User: The target is an HTH hxlR-type domain-containing protein, with this sequence: MVEFLCGLDAAVAVVGGKWKPLILWALSVEPRRTGELRRELSGVSEKVLTQQLRELERDGVVHREIHQQVPPKVVYRLTRKGAALDRALRPLGEWGEEHMDAIREVRA

The starting nanobody, numbered sequentially rather than by an antibody scheme, is: DVQLVESGGGLVQAGGSLRLSCAASGFDFDLHNMYWGRQAPGKGREWVSFIGRDSDDTAYASSVKGRFTISRDNAKNTLYLQMNNLKPEDTALYYCAKENWDPYSDDPLSWGQGTQVTVSS

In silico complex, binder last:
């Protein structure tokens, strides 16, 4: 049984970690194949990326599309819920941009 | 390293059946969509069949639909192609493939070495 303290707790359960918010960001630009996501997300391993995508798909924020062409092509895109979550993350990204240099300096 | 090793090919008479296997290693097989392709003598490689990581998503080239069945066993990391009612035009080197996730490759698929199927009339 999963219980959340508040809405923020639930949201962090969905996007917590380094890669999931970045996956949402990359998909907000356009639908992408897994290889294209790896290009945008330098340093992510195939294993980690596929697991992150499966979890995001399970949570209903990412949709895996199979385009019926020759040969069939598989891409990922944001769902309506995922797009809403991406928009909710934008103020967080703006805060990060504002404080990025200071954070980098403290962690040097 | 990714390895895809096909087996089960051979010589068979028209109307016969063969079952191809593809042993996969070096990646999380159960998270990948998989493909079969083939290359007849003097021709380019062509797509034969597709199966999604959920075995319910299948597709076939029109030339093999109704005769070939793709399947997978994620517990054994193995992809299969059941080929029934084989015809001489099915003679080819058969390859399994996975999606190519190399961000710097132009190839959408990563292919195995192939197994020969020869159908005599």
């Amino acid at each position: 049984m999963v219980e959340f303290l508040c809405g923020l707790d639930a949201a962090v359960a969905v996007v917590g970690g380094k890669w999931k918010p970045l996956i949402l960001w990359a998909l907000s630009v356009e639908p992408r194949r897994t290889g294209e996501l790896r290009r945008e997300l330098s340093g992510v391993s195939e294993k980690v990326l596929t697991q992150q995508l499966r979890e995001l798909e399970r949570d209903g924020v990412v949709h895996r599309e199979i385009h019926q062409q020759v040969p069939p092509k598989v891409v990922y895109r944001l769902t309506r819920k995922g797009a809403a979550l991406d928009r909710a993350l934008r103020p967080l990204g703006e805060w990060g941009e504002e404080h990025m240099d200071a954070i980098r300096e403290v962690r040097a | 390293d990714v390895q895809l090793v096909e087996s089960g090919g051979g010589l068979v008479q028209a109307g016969g059946s063969l079952r191809l296997s593809c042993a996969a290693s070096g990646f999380d097989f159960d998270l990948h969509n998989m493909y079969w392709g083939r290359q007849a003598p003097g021709k380019g490689r062509e797509w034969v069949s597709f199966i999604g990581r959920d075995s319910d998503d299948t597709a076939y080239a029109s030339s093999v639909k109704g005769r070939f069945t793709i399947s997978r066993d994620n517990a054994k990391n193995t992809l299969y192609l059941q080929m029934n009612n084989l015809k001489p035009e099915d003679t080819a080197l058969y390859y399994c493939a996975k999606e190519n996730w190399d961000p710097y490759s132009d190839d959408p698929l990563s292919w195995g070495q192939g197994t020969q199927v020869t159908v005599s009339s």

Expert: Everything said here about structure and binding comes from computational predictions, not measurements.

User: What does R53K do in the binder's CDR2?

Expert: The mutant ranks worse than the starting design, which remains the template. Binder Arg53 forms a salt bridge with target Glu57 and rests against Arg64, despite the positive charges of target Arg54 and Arg64. Lysine keeps the charge, but the mutant cannot be placed reliably, which suggests that charge alone does not replace arginine's broad guanidinium group.

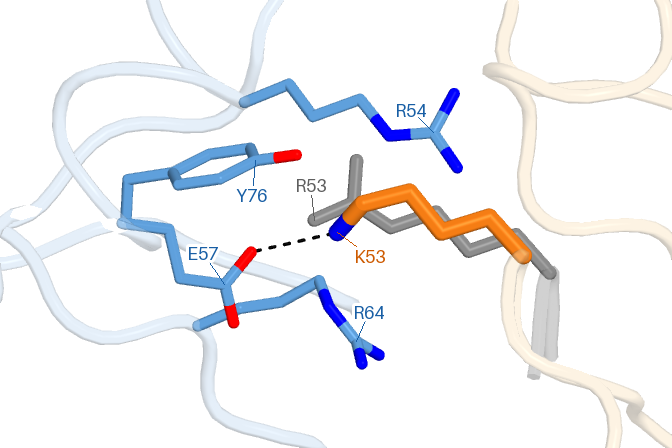
R53K near target Arg54, Glu57 and Arg64, with the old side chain gray, the new one orange and target residues blue. Here and below, any dashes link polar atoms that lie close in one sampled model; a bond that most other predictions lack is treated as absent in the text.

User: What about W101R in CDR3?

Expert: It is predicted to bind far worse. Binder Trp101 lies against target Thr34, Glu46 and Thr50 and has a backbone hydrogen bond to Arg38. With arginine, no dependable binding arrangement emerges. Although target Glu46 might seem to invite a positive partner, this patch probably prefers a nonpolar surface.

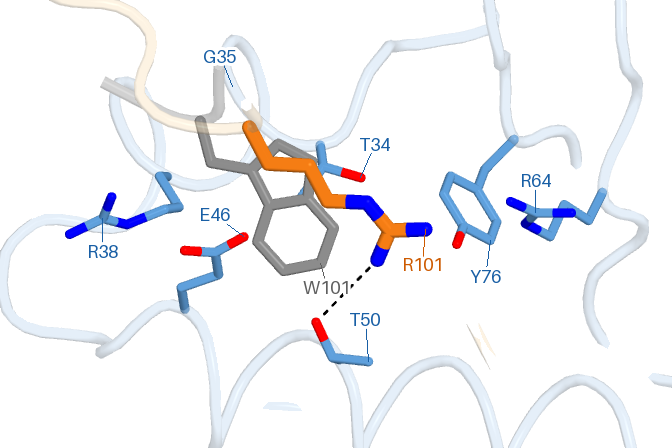
W101R beside target Thr34, Arg38, Glu46 and Thr50.

User: How does R53W fare?

Expert: This mutation is computed to be unfavorable. Tryptophan offers a wide, flat face but cannot reproduce arginine's salt bridge to target Glu57. The mutant's position on the target is uncertain, so blaming lost polar contacts is an inference.

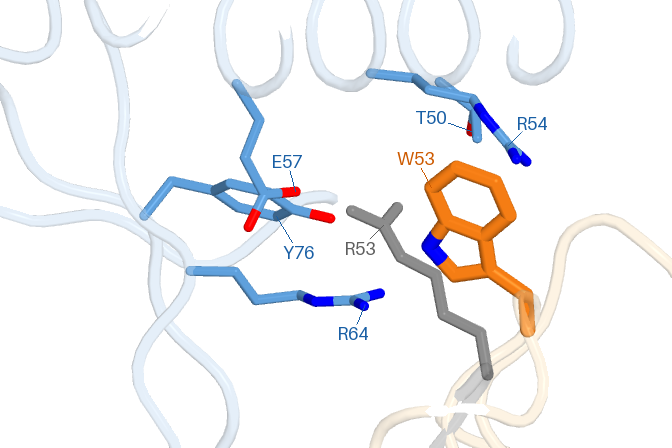
R53W with target Arg54, Glu57, Arg64 and Tyr76.

User: And Y35P, in CDR1?

Expert: It ranks worse. Binder Tyr35 sets its ring against target Pro71 and hydrogen bonds to the backbone of Pro72, both in a loop. Proline has neither the reach nor the hydroxyl for this and also constrains the binder's backbone, which may be why the prediction settles on no clear complex.

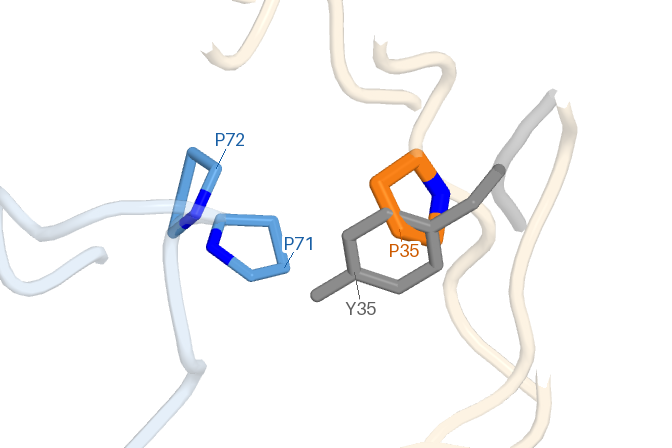
Y35P next to target Pro71 and Pro72.

User: What happens with R53F?

Expert: The mutant is inferior by the score, and its docking is unresolved. Phenylalanine has no polar group to offer target Glu57. Taken with lysine and tryptophan, it suggests that this site favors arginine's combination of length and hydrogen bonding.

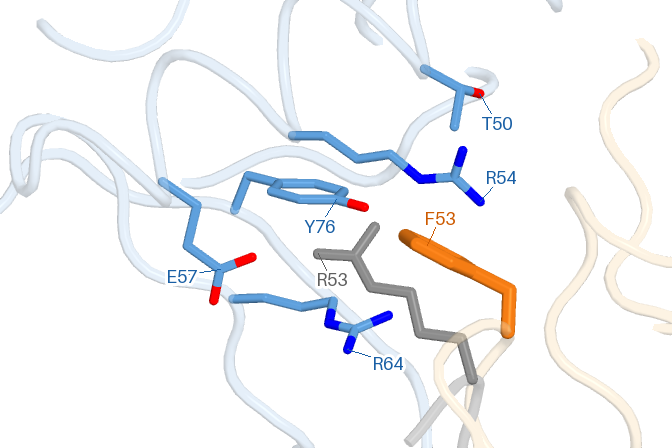
R53F among target Arg54, Glu57 and Arg64.

User: F50Y adds a hydroxyl in CDR2. What is the result?

Expert: Predicted binding is worse. Binder Phe50 sits on a hydrophobic patch formed by target Ile66, Pro72 and Val74. The tyrosine mutant gives no trustworthy structure to inspect, but burying a hydroxyl there without a partner would plausibly be costly.

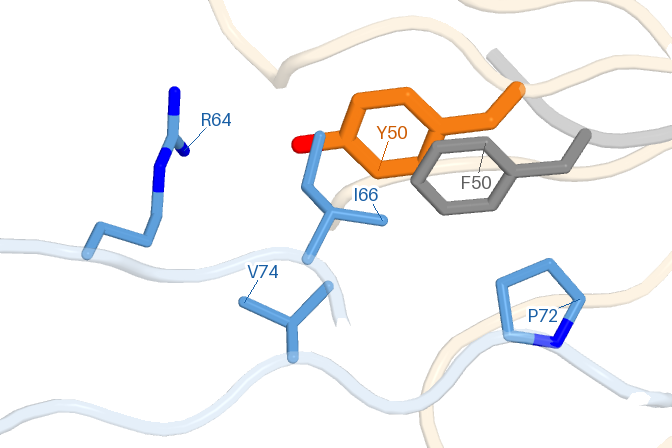
F50Y facing target Ile66, Pro72 and Val74.

User: What does P108L do in CDR3?

Expert: It is predicted to bind far better and becomes the template. Binder Pro108 only grazes target Arg33, whereas leucine nestles against Arg33, Pro71 and Lys73. Binder Asn100 also gains a backbone hydrogen bond to target Arg33. Arginine and lysine have long hydrocarbon stems, so the likely benefit is nonpolar packing against these loop residues, perhaps helped by a freer CDR3 backbone.

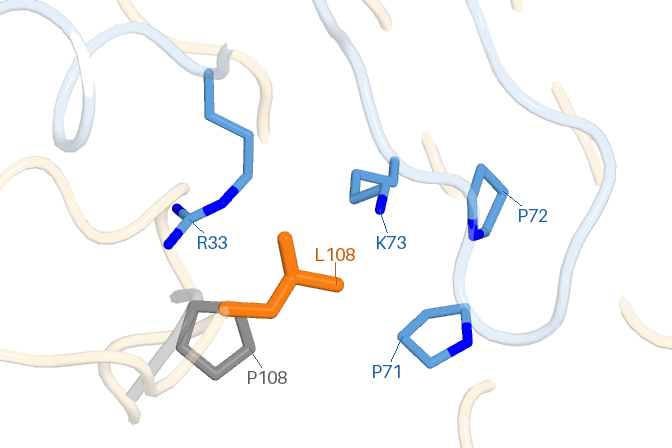
P108L beside target Arg33, Pro71 and Lys73.

User: On that template, how does Y35I do?

Expert: It ranks far worse. Here binder Tyr35 touches both target Pro71 and Pro72 and keeps its hydrogen bond to the Pro72 backbone. The isoleucine mutant has no convincing placement. Hydrophobicity alone appears insufficient when the side chain is short, branched and unable to make that bond.

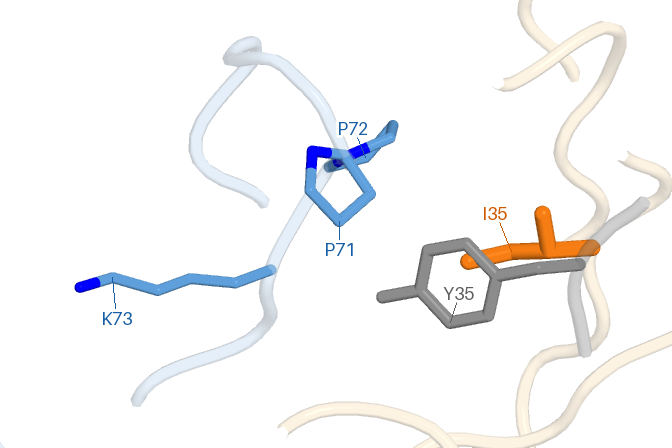
Y35I near target Pro71, Pro72 and Lys73.

User: What about L31I in CDR1?

Expert: This mutant is superior by the score, so L31I joins P108L in the template. Binder Leu31 contacts target Thr50, while isoleucine reaches both Thr50 and Glu46, a helical turn away. Moving the branch point seems to improve the fit to the helix, even though binder Ser105 loses a backbone hydrogen bond to target Arg39.

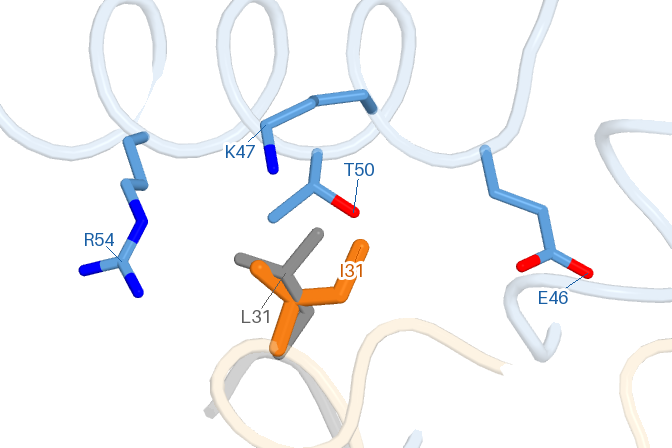
L31I alongside target Glu46, Lys47 and Thr50.

User: How does D54W in CDR2 turn out?

Expert: It is computed to be strongly unfavorable. Binder Asp54 forms a salt bridge with target Arg54, and tryptophan merely leans on that residue. Binder Arg53 also loses its packing against target Arg54, along with the close approach of their like charges. The aspartate probably matters because it offsets positive charge in an arginine-rich region.

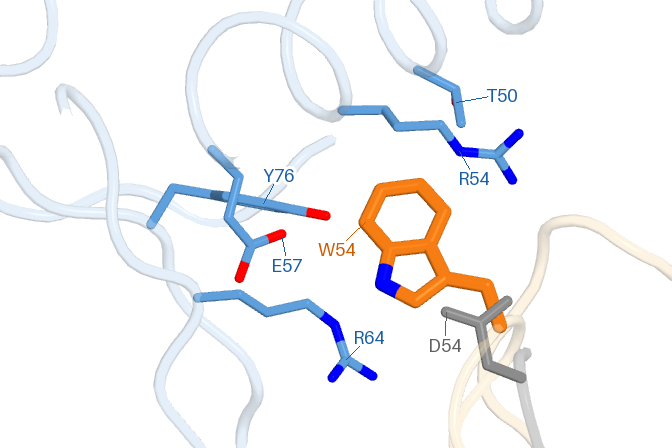
D54W with target Thr50, Arg54 and Glu57.

User: And Y35F, which removes the hydroxyl?

Expert: The mutant is predicted to bind worse. Phenylalanine still meets target Pro72, but the hydrogen bond to its backbone and the contact with Pro71 are gone. The hydroxyl thus appears both to supply a bond and to hold the ring in place on the loop.

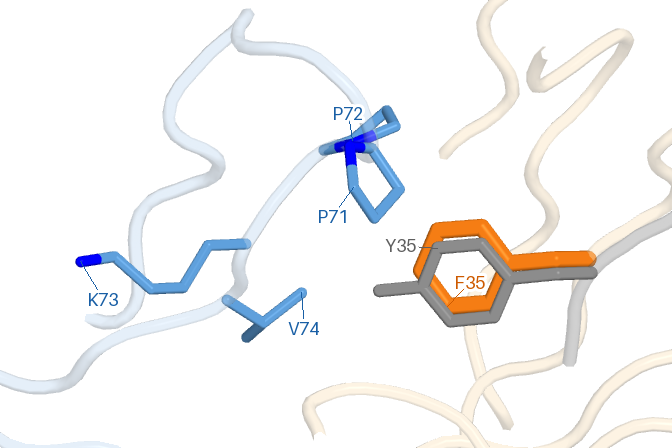
Y35F beside target Pro71 and Pro72.

User: What comes of W101M?

Expert: It ranks better and is carried forward in the template. Like tryptophan, methionine contacts target Thr34 and Glu46 and has the backbone hydrogen bond to Arg38. Elsewhere, binder Ser105 regains its backbone hydrogen bond to target Arg39. A slimmer, flexible nonpolar side chain may let CDR3 settle more comfortably, though the unchanged contacts at position 101 do not explain the gain themselves.

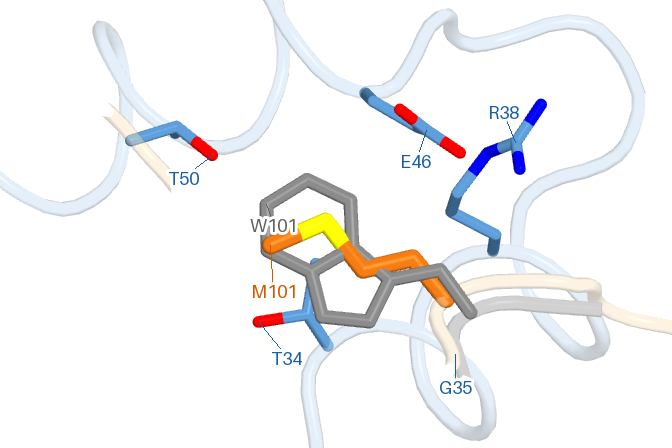
W101M near target Thr34, Arg38 and Glu46.

User: What is the effect of Y104D, also in CDR3?

Expert: The ranking is about the same, and the template keeps tyrosine. Binder Tyr104 has no persistent contact with the target, and aspartate only brushes target Arg39. The position seems to contribute little with either residue.

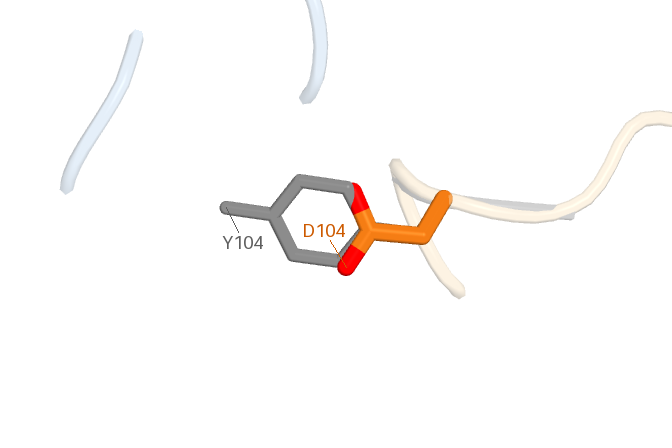
Y104D, with no target residue close enough to be drawn.

User: How does L108I compare?

Expert: Predicted binding is essentially unchanged, so leucine stays. Isoleucine retains target Pro71 and Lys73 but gives up Arg33, and binder Ser105 loses its backbone hydrogen bond to target Arg39. Those contacts appear dispensable here, as long as a sizable aliphatic side chain covers target Pro71 and Lys73.

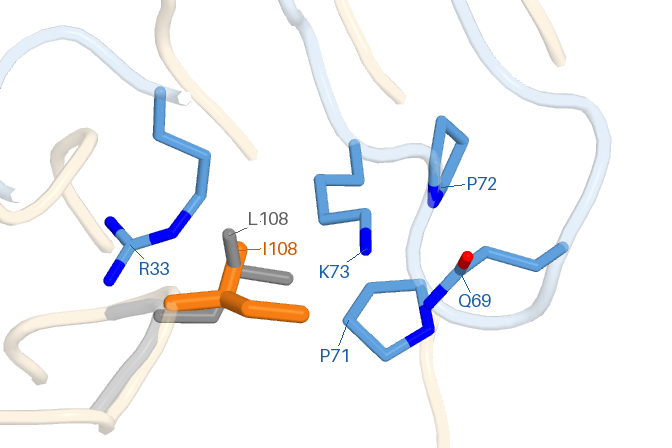
L108I with target Arg33, Pro71 and Lys73.

User: What does M101E do?

Expert: It is far inferior by the score. Glutamate keeps methionine's contacts and adds a hydrogen bond to target Thr34, while binder His32 gains one to target Glu46. However, it also puts a negative charge close to that same Glu46. Repulsion and the cost of partly burying a charge probably outweigh the new bonds, and the burial cost would fit the arginine result too.

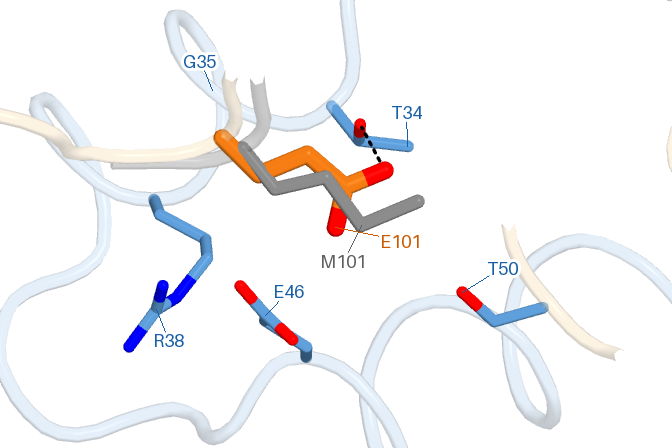
M101E beside target Thr34, Arg38 and Glu46.

User: And F50L?

Expert: This mutation is computed to be unfavorable. Leucine touches the same target residues as phenylalanine, Ile66, Pro72 and Val74, but binder Tyr35 loses its packing against Pro72. New contacts do not compensate: binder Asp28 forms a salt bridge with target Lys47, and binder Asn33 and Arg53 meet target Val74 and Thr50, respectively. These mixed changes give no clear explanation, though the phenyl ring may fill the patch more completely.

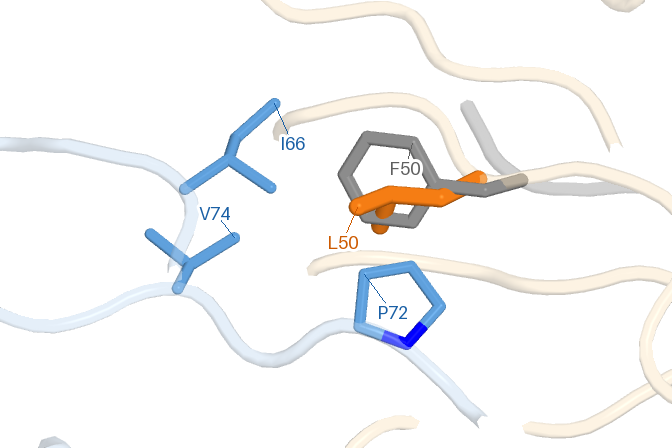
F50L facing target Ile66, Pro72 and Val74.

User: How does R53W fare on the current template?

Expert: It ranks worse here as well. In this template binder Arg53 lies against target Arg54 and Arg64 and hydrogen bonds to Tyr76. Tryptophan preserves the packing and removes the like-charge pairing, but loses that bond. The salt bridge from binder Asp54 to target Arg54 also disappears, while binder Asp30 gains a backbone hydrogen bond to that arginine. The lost polar contacts seem to count for more than the relieved repulsion.

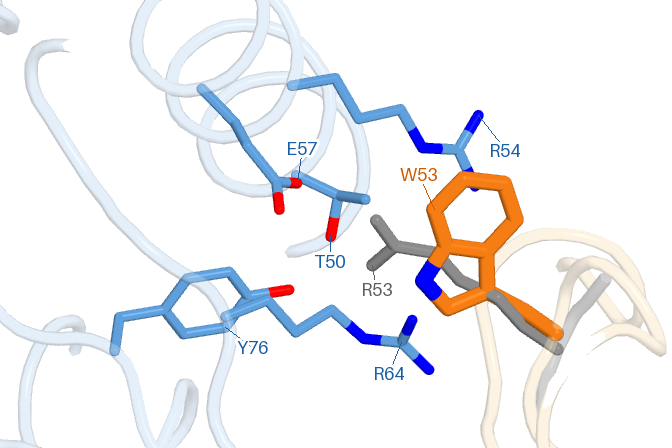
R53W among target Arg54, Arg64 and Tyr76.

User: Which design is best overall?

Expert: The L31I/W101M/P108L mutant, which is predicted to bind far better than the starting design and has a confidently modelled interface. Its sequence is: DVQLVESGGGLVQAGGSLRLSCAASGFDFDIHNMYWGRQAPGKGREWVSFIGRDSDDTAYASSVKGRFTISRDNAKNTLYLQMNNLKPEDTALYYCAKENMDPYSDDLLSWGQGTQVTVSS

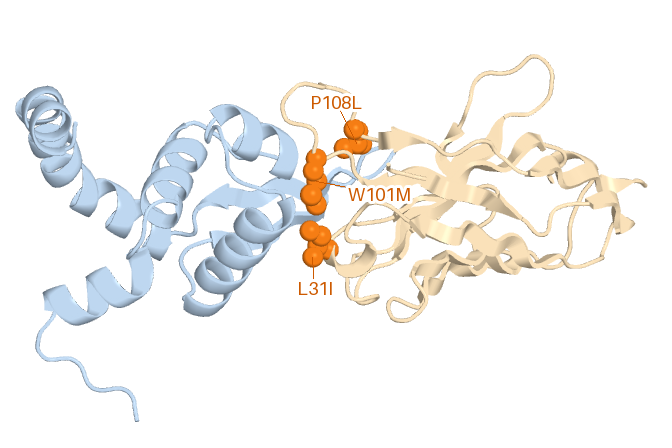
The whole final complex, with the target pale blue, the binder pale orange and the side chains of L31I/W101M/P108L as orange spheres.

User: What does this target want from a binder?

Expert: The predictions favor broad nonpolar coverage of the target's Val70 to Val74 stretch and nearby Ile66. Binder Tyr35, Trp47, Phe50, Leu108 and Leu109 supply it. Position 35 does best with tyrosine's ring and hydroxyl together, position 50 with phenylalanine over tyrosine or leucine, and position 108 with leucine or isoleucine over proline.

Against the target helices bearing Thr34, Glu46 and Thr50, they favor uncharged, well-fitting side chains: isoleucine at binder position 31 and methionine at 101. The preferred design also keeps polar links, from binder Arg53 to target Tyr76, binder Asp54 to target Arg54, and binder Asp106, which no mutant tests, to target Arg39.

They argue against arginine or glutamate at binder position 101, lysine or aromatic residues at 53, and trading the salt bridge at 54 for bulk. Extra contacts alone do not ensure better predicted binding when a side chain's shape or charge is a poor match for its surroundings.